# Fitting a nanobody to a helical surface of mixed chemistry

How can a binder cover greasy side chains when charged ones lie right beside them? Burying hydrocarbon is favorable, but a charge stripped of water needs a new partner. This is the problem posed by a helical site on a putative transcriptional regulator from Synechococcus sp. PCC 7502.

Target: MVTSHQSAKLIKELRYRLGMTQEQFAVQLGVTVSAVNRWENGKVQPSPLALRAMEYLANKDHAMADA

Starting nanobody: QVQLVESGGGLVQAGDSLRLSCAASGRTSRLLAMAWFRQAPGKEREFVAAILLRTGDTYYADSVRGRFTISKDNAKNTVNLRMNSLKSEDTAIYYCAADYWLPNLNISSPSNYRYWGQGTQVTVSS

The two are predicted to dock like this:
């Protein structure tokens, strides 16, 4: 089972790798900046939709790094 | 692609220590985490330990906490697993795994890791 603390660390790592502020990250994911902040502070887990959006960004970033 | 190569396995006696190493090569710039899993005969692959490569944050299965230590060395794409106080139930093939992203944000799920080494056998006899 994934904890909110583990999720927070992983989400922050993705955002740092993308070079984004919380606000920029929120725009890319289609969520509020408050939601990103709550995820990164371990207050709540992202929804399944948000997880899929993060996976899309991570896959895209990885593909660009390999080009 | 990323290639993972484990080393350091062997036959030891209960109570001994052993150090495993995993070296990552290839397109490693986006790796997020590296982890160790193990699989004993007739059992499912189970989580042992993981480390986040940027921060050094570590995670351990309850069965190994306090006995095993995962660390990264000076090369950020190489991790080690120091196994102390080994028991017969630690006998398994130990696999290194890595990924640039962990779907479902679960560092302990083998299905979230894309890259795997070939495994190294650790056998603990009494």
């Amino acid at each position: 089972m994934v904890t909110s603390h583990q999720s927070a660390k992983l989400i922050k790592e993705l955002r740092y790798r993308l070079g984004m502020t919380q606000e920029q990250f929120a725009v890319q994911l289609g969520v509020t900046v408050s939601a990103v902040n709550r995820w990164e502070n371990g207050k709540v887990q992202p929804s399944p939709l948000a997880l899929r959006a993060m996976e899309y960004l991570a896959n895209k970033d990885h593909a660009m790094a390999d080009a | 692609q990323v290639q993972l190569v484990e080393s350091g396995g062997g036959l030891v006696q209960a109570g001994d220590s052993l150090r495993l190493s995993c070296a990552a090569s290839g397109r490693t710039s986006r790796l997020l985490a590296m982890a160790w899993f193990r699989q004993a005969p007739g059992k499912e692959r189970e989580f042992v330990a993981a480390i986040l490569l940027r921060t050094g944050d570590t995670y351990y299965a309850d069965s190994v906490r306090g006995r095993f230590t995962i660390s990264k060395d000076n090369a950020k794409n190489t991790v080690n697993l120091r196994m102390n106080s080994l028991k017969s139930e630690d006998t398994a093939i130990y696999y290194c795994a890595a990924d640039y992203w962990l779907p479902n944000l679960n560092i302990s799920s083998p299905s979230n890791y894309r890259y795997w080494g070939q495994g190294t056998q650790v056998t603990v006899s009494s």

All structures and binding effects here are model predictions, not experimental findings. Numbering is sequential along each chain, without an antibody scheme. Changes are always in the nanobody, and each mutant is compared with the reference, the best design so far.

## The leucine-rich face and its rim

Problem: What does L32H + R54H + D57R do across CDR1 and CDR2?

Solution: Computed binding goes down sharply. In the reference, Leu32 touches target Leu10 and Glu13, while Arg54 and Asp57 form salt bridges with target Glu13 and Lys9. The mutant has no reliable pose, though Arg57 could plausibly repel that lysine.

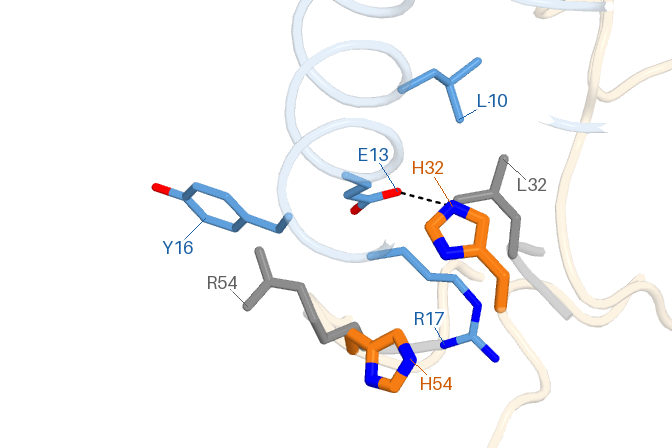
L32H and R54H near target Leu10, Glu13, Tyr16 and Arg17, with old side chains gray, new ones orange and target residues blue. Only one of the repeated predictions is pictured each time, with dashes for its possible hydrogen bonds; the text goes by what most predictions agree on, which may be fewer bonds.

Problem: How does L32R + L105I fare?

Solution: It is expected to reduce affinity greatly. CDR3's Leu105 normally nestles against target Ser7, Leu10, Ile11, Pro46 and Leu51. Isoleucine branches differently, and Arg32 brings charge near target Leu10. Either might hurt, but the mutant's placement is uncertain.

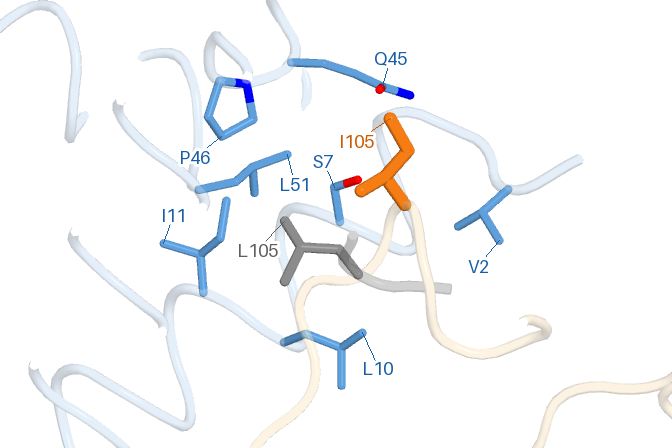
L105I beside target Ser7, Leu10, Ile11 and Leu51.

Problem: What follows from L52V + L105F?

Solution: Computed binding goes down. Both original leucines touch target Leu10, so a shorter valine might leave a gap and a phenyl ring might crowd it. No dependable pose settles the question.

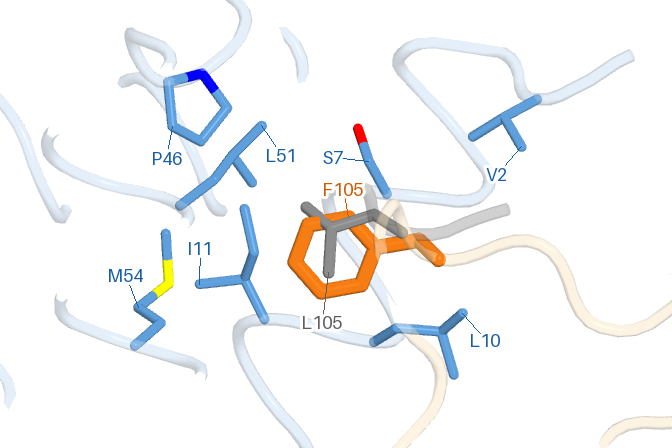
L105F beside target Leu10, Ile11 and Leu51.

Problem: What about L102I + N104I in CDR3?

Solution: The pair is expected to reduce affinity. Leu102 rests on target Leu10, whereas Asn104 only grazes target Val2. Without a trustworthy mutant structure, contacts cannot explain the loss.

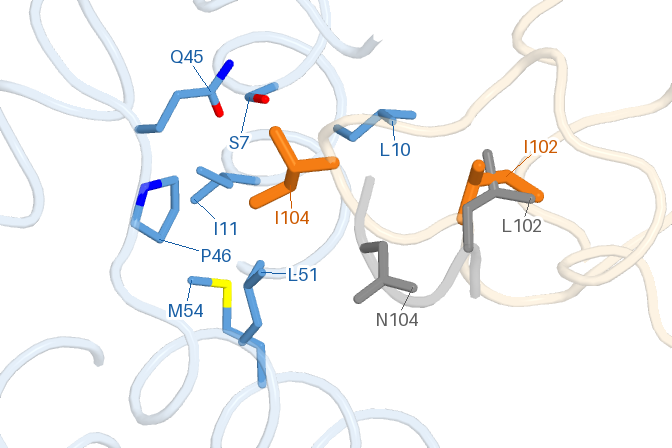
L102I and N104I, laid onto the earlier design's pose, near target Ser7, Leu10 and Ile11.

Problem: How does Y59V + L105Y compare?

Solution: Computed binding falls. CDR2's Tyr59 only brushes target Gln6 and Lys9, while Tyr105 would bring bulk and a hydroxyl into a largely greasy patch. That mismatch is conjecture, since the pose is unresolved.

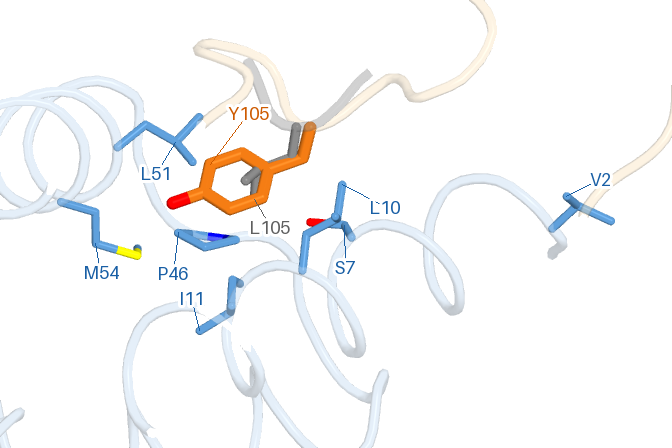
L105Y beside target Leu10, Ile11 and Leu51.

## The target's N-terminus and first helix

Problem: What is the effect of N106D + N112S in CDR3?

Solution: Computed binding is essentially unchanged, and the starting design remains the reference. Asp106 touches target Val2 as asparagine does, and neither residue at 112 makes steady contact, which suggests tolerant positions.

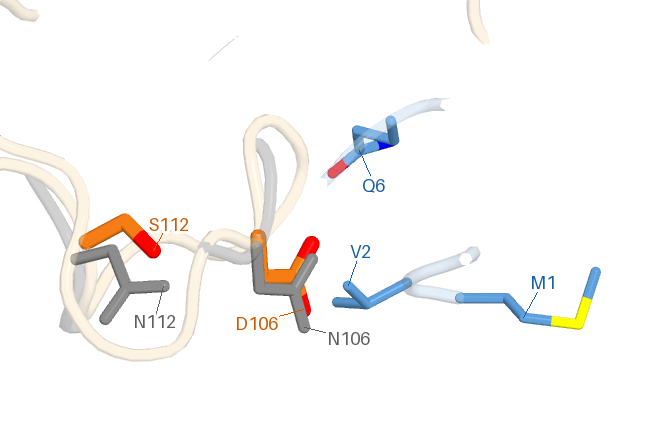
N106D and N112S, with target Met1, Val2 and Gln6.

Problem: Where does R54H + D57Y + N106I lead?

Solution: It is expected to enhance affinity and becomes the reference. His54 trades arginine's salt bridge with target Glu13 for side-chain and backbone hydrogen bonds. Neighboring Leu53 also bonds to that glutamate through its backbone, and Leu52 gains contact with target Lys9 and Glu13. Tyr57 lies against Lys9 without a salt bridge, and Ile106 still touches target Val2. A closer CDR2 fit may outweigh the lost charge pairs, though no change is isolated.

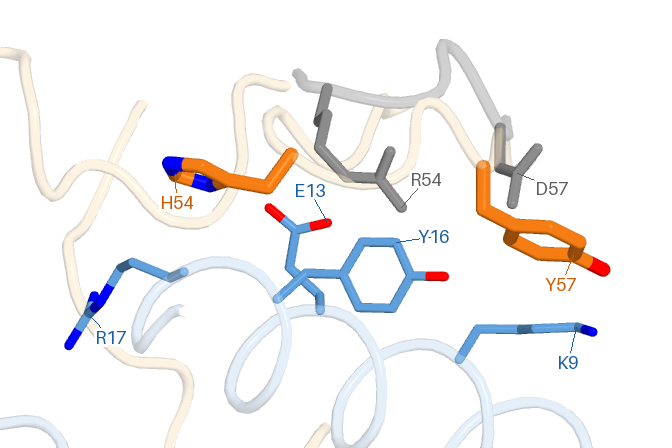
R54H and D57Y beside target Lys9, Glu13, Tyr16 and Arg17.

Problem: What does L105F + I107Y do in CDR3?

Solution: Computed binding drops steeply. Phe105 keeps leucine's partners and adds target Val2, while Tyr107 leans on target Gln6, which isoleucine only skims. The contacts do not explain the drop; touching more surface need not mean fitting better.

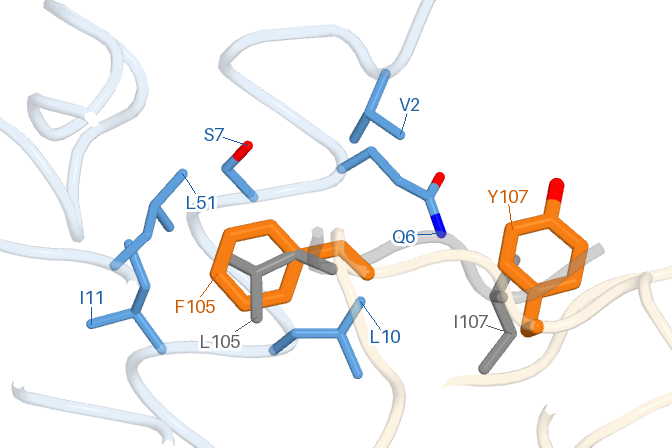
L105F and I107Y near target Val2, Gln6, Leu10 and Ile11.

Problem: What happens with L102I + I106N?

Solution: Computed binding goes up, and both changes are carried forward. Ile102 still meets target Leu10, and the restored Asn106 still meets target Val2. Elsewhere, Leu32 reaches target Arg17 and Ile107 settles on Leu10, hinting at a subtle repositioning. L102I also appears in the earlier mutant with N104I, so its company seems to matter.

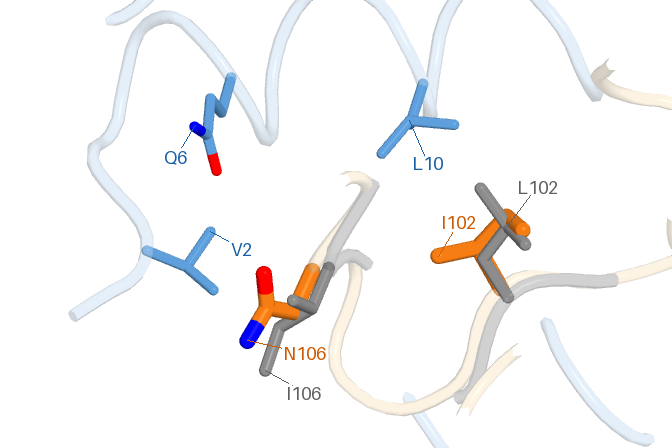
L102I and I106N near target Val2, Gln6 and Leu10.

## Arg17 and the target's C-terminal helix

Problem: How does R27N + R30M + I102V fare?

Solution: A large reduction in affinity is expected. In CDR1, Asn27 loses arginine's hydrogen bond to the backbone of target His62. Met30 keeps a backbone bond to target Arg17 but cannot form the salt bridge with target Asp61. Val102 still touches target Leu10, so the lost polar contacts are the likelier cause.

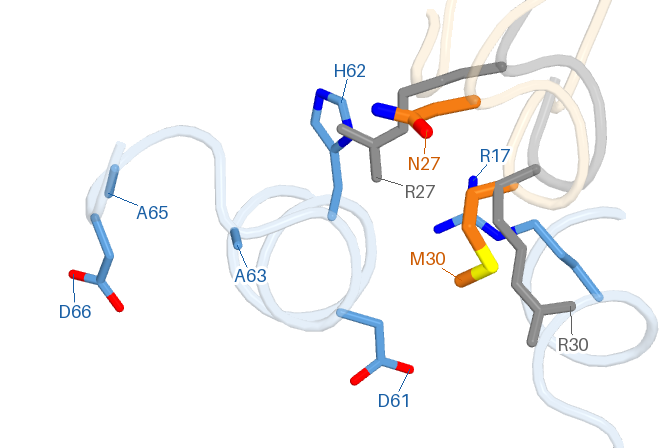
R27N and R30M near target Arg17, Asp61, His62 and Asp66.

Problem: What comes of H54R + W101N?

Solution: Computed binding goes down. CDR3's Trp101 spans target Leu14, Met54, Glu55 and Ala58; the small, polar asparagine gives up Leu14 and Met54 while gaining a hydrogen bond to target Asn59. Arg54 also loses histidine's side-chain hydrogen bond to target Glu13. Both losses may contribute.

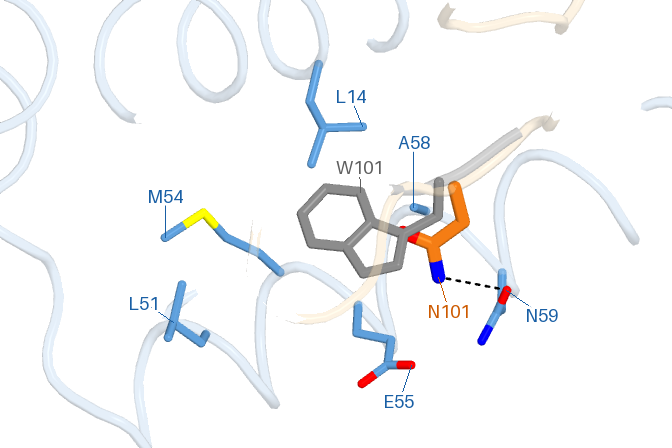
W101N beside target Leu14, Met54, Glu55, Ala58 and Asn59.

Problem: What does Y57Q + Y100Q do?

Solution: It is expected to reduce affinity markedly. Gln57 stays against target Lys9 but loses tyrosine's hydrogen bond to target His5. In CDR3, Gln100 keeps the backbone bond to target Arg17 and adds a bond to target Asn59, yet leaves target His62. A flexible amide may be a poor substitute for the ring there.

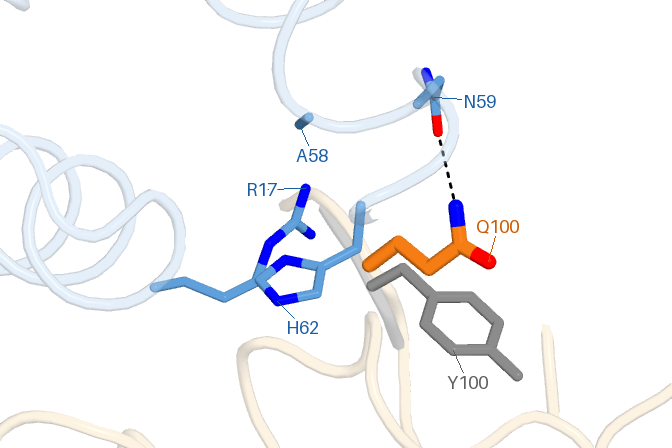
Y100Q near target Arg17, Asn59 and His62.

## CDR1 and CDR2 along the first helix

Problem: How does L32F + Y57D compare?

Solution: Computed binding rises, making this the reference. Leu32 touches target Glu13, Leu14 and Arg17; Phe32 exchanges Arg17 for Leu10, plausibly bridging the two leucines with its ring, although Ile102 loses its Leu10 contact. The restored Asp57 gives up the bond to target His5 and stays against target Lys9 without a salt bridge, while Thr58 and Tyr59 gain contacts with that lysine. The two changes share the credit.

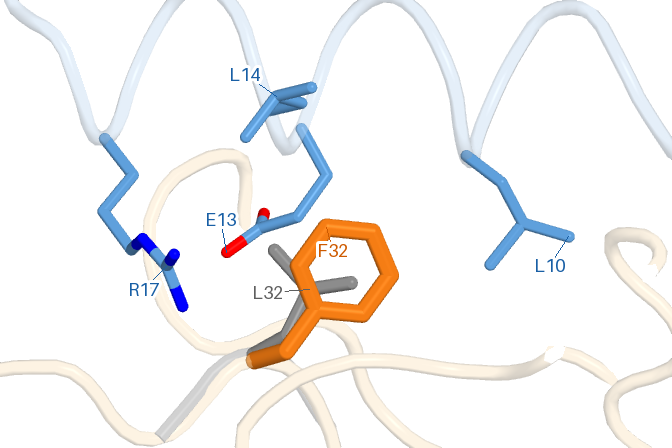
L32F beside target Leu10, Glu13, Leu14 and Arg17.

Problem: What follows from F32P + T58S + Y100K?

Solution: Computed binding goes far down. Pro32 abandons target Leu10 and Leu14, and Lys100 loses tyrosine's contacts with target Arg17 and His62, perhaps through charge repulsion. Backbone bonds from Arg30 and Leu53 also vanish. Ser58 keeps its backbone bond to target Lys9, making it the least likely cause.

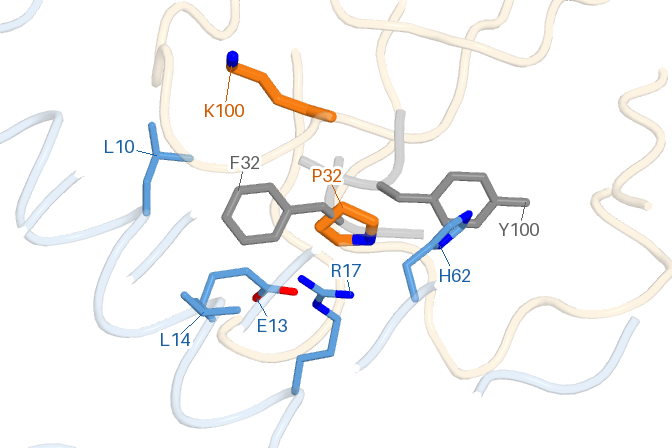
F32P and Y100K near target Leu10, Leu14, Arg17 and His62.

Problem: What about R27H + Y59G + L105F?

Solution: Affinity is expected to fall greatly. His27 touches target Asp66 but lacks arginine's salt bridge. Gly59 surrenders tyrosine's hydrogen bond to the backbone of target Gln6 and its packing against Gln6, Lys9 and Leu10. Phe105 keeps leucine's partners and adds a backbone bond to Gln6, apparently too little compensation.

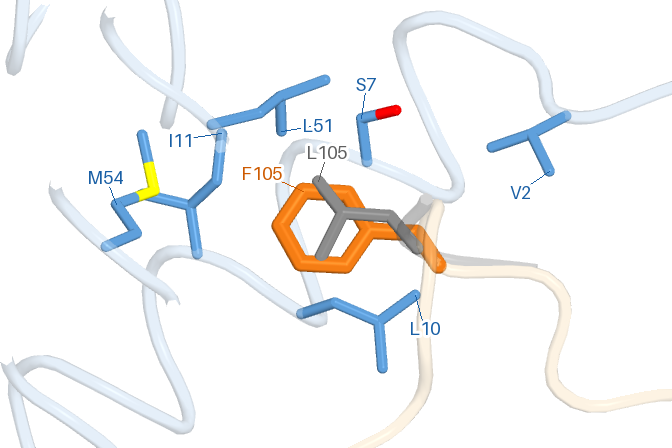
L105F beside target Ser7, Leu10, Ile11 and Leu51.

Problem: What does L52D + T55K do in CDR2?

Solution: Computed binding goes down sharply. Leu52 normally covers target Lys9, Leu10 and Glu13, while Thr55 hydrogen-bonds to Glu13 and lies against target Lys12 and Tyr16. Each new charge could land near a like charge, although the mutant cannot be placed reliably.

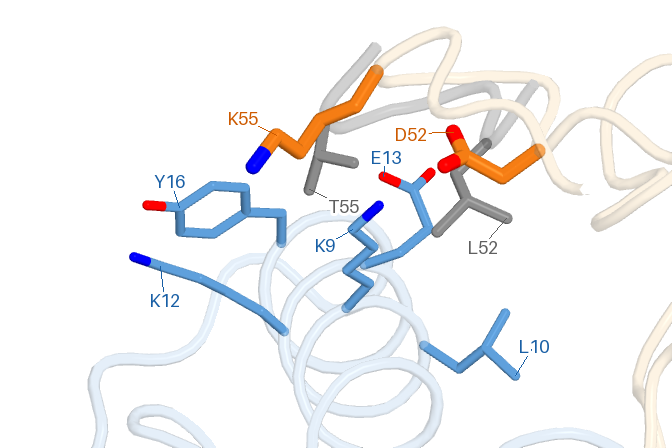
L52D and T55K near target Lys9, Leu10, Lys12 and Glu13.

Problem: How does R30K + T55I fare?

Solution: It is expected to reduce affinity. Lys30 preserves the salt bridge to target Asp61 and the backbone bond to target Arg17. Ile55 adds contact with target Lys9 but lacks the hydroxyl that bonds to target Glu13, a plausible though unisolated cause.

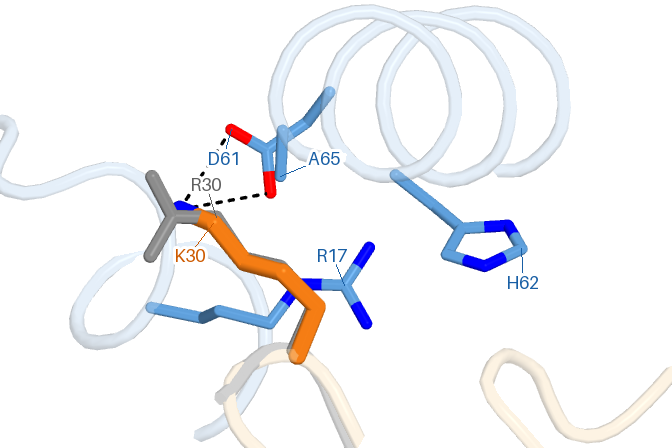
R30K near target Arg17, Asp61, His62 and Ala65.

Problem: What is the effect of L52F + T55S + W101F?

Solution: Computed binding drops a long way. Phe52 adds bulk near target Leu10, Ser55 keeps the hydroxyl but loses a methyl, and Phe101 offers less ring surface to target Leu14 and Met54. With no credible pose, their roles cannot be separated.

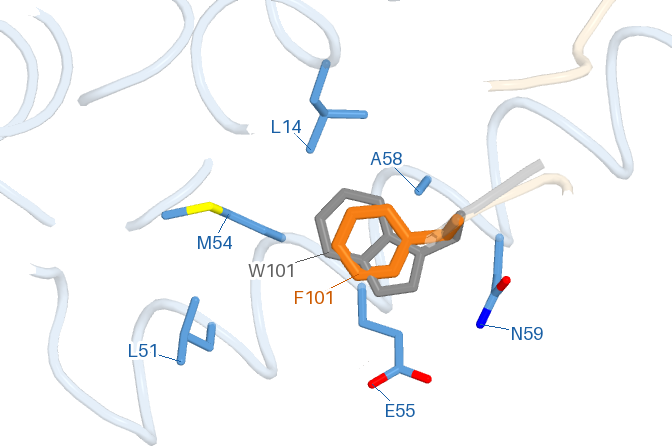
W101F beside target Leu14, Met54, Glu55 and Ala58.

## What this target wants from a binder

The best design differs from the start by L32F + R54H + L102I. It is predicted to bind far better, with a confidently modelled interface.

Final nanobody: QVQLVESGGGLVQAGDSLRLSCAASGRTSRLFAMAWFRQAPGKEREFVAAILLHTGDTYYADSVRGRFTISKDNAKNTVNLRMNSLKSEDTAIYYCAADYWIPNLNISSPSNYRYWGQGTQVTVSS

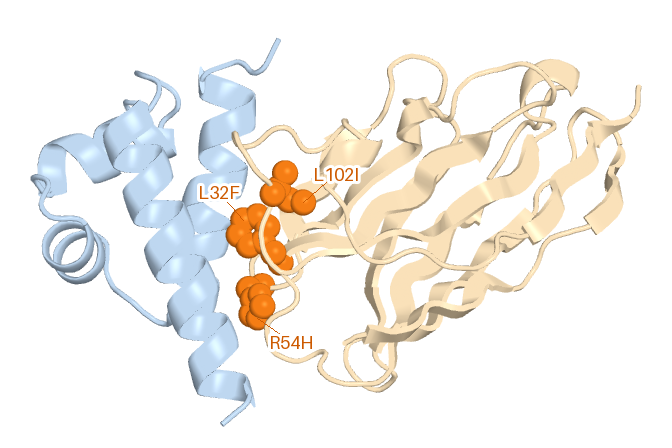
The final complex, with the target pale blue, the binder pale orange and side chains that differ from the start as orange spheres.

Because changes always come in groups, individual preferences are inferences. The predictions favor a hydrophobic center: binder Phe32 over target Leu10 and Leu14, Leu52 and Leu105 around Leu10, and the broad ring of Trp101 across Leu14 and Met54.

Around that center, they favor hydrogen bonds from binder His54 and Thr55 to target Glu13, and tyrosines at 59 and 100 against target Gln6 and His62. Positive side chains at 27 and 30, both arginine here, pair with target Asp66 and Asp61. Binder positions 106 and 112 appear more forgiving.

The predictions argue against charge at binder positions 32 and 52, aromatic bulk at 105, smaller side chains at 59 and 101, and replacing the ring at 100 or the hydroxyl at 55.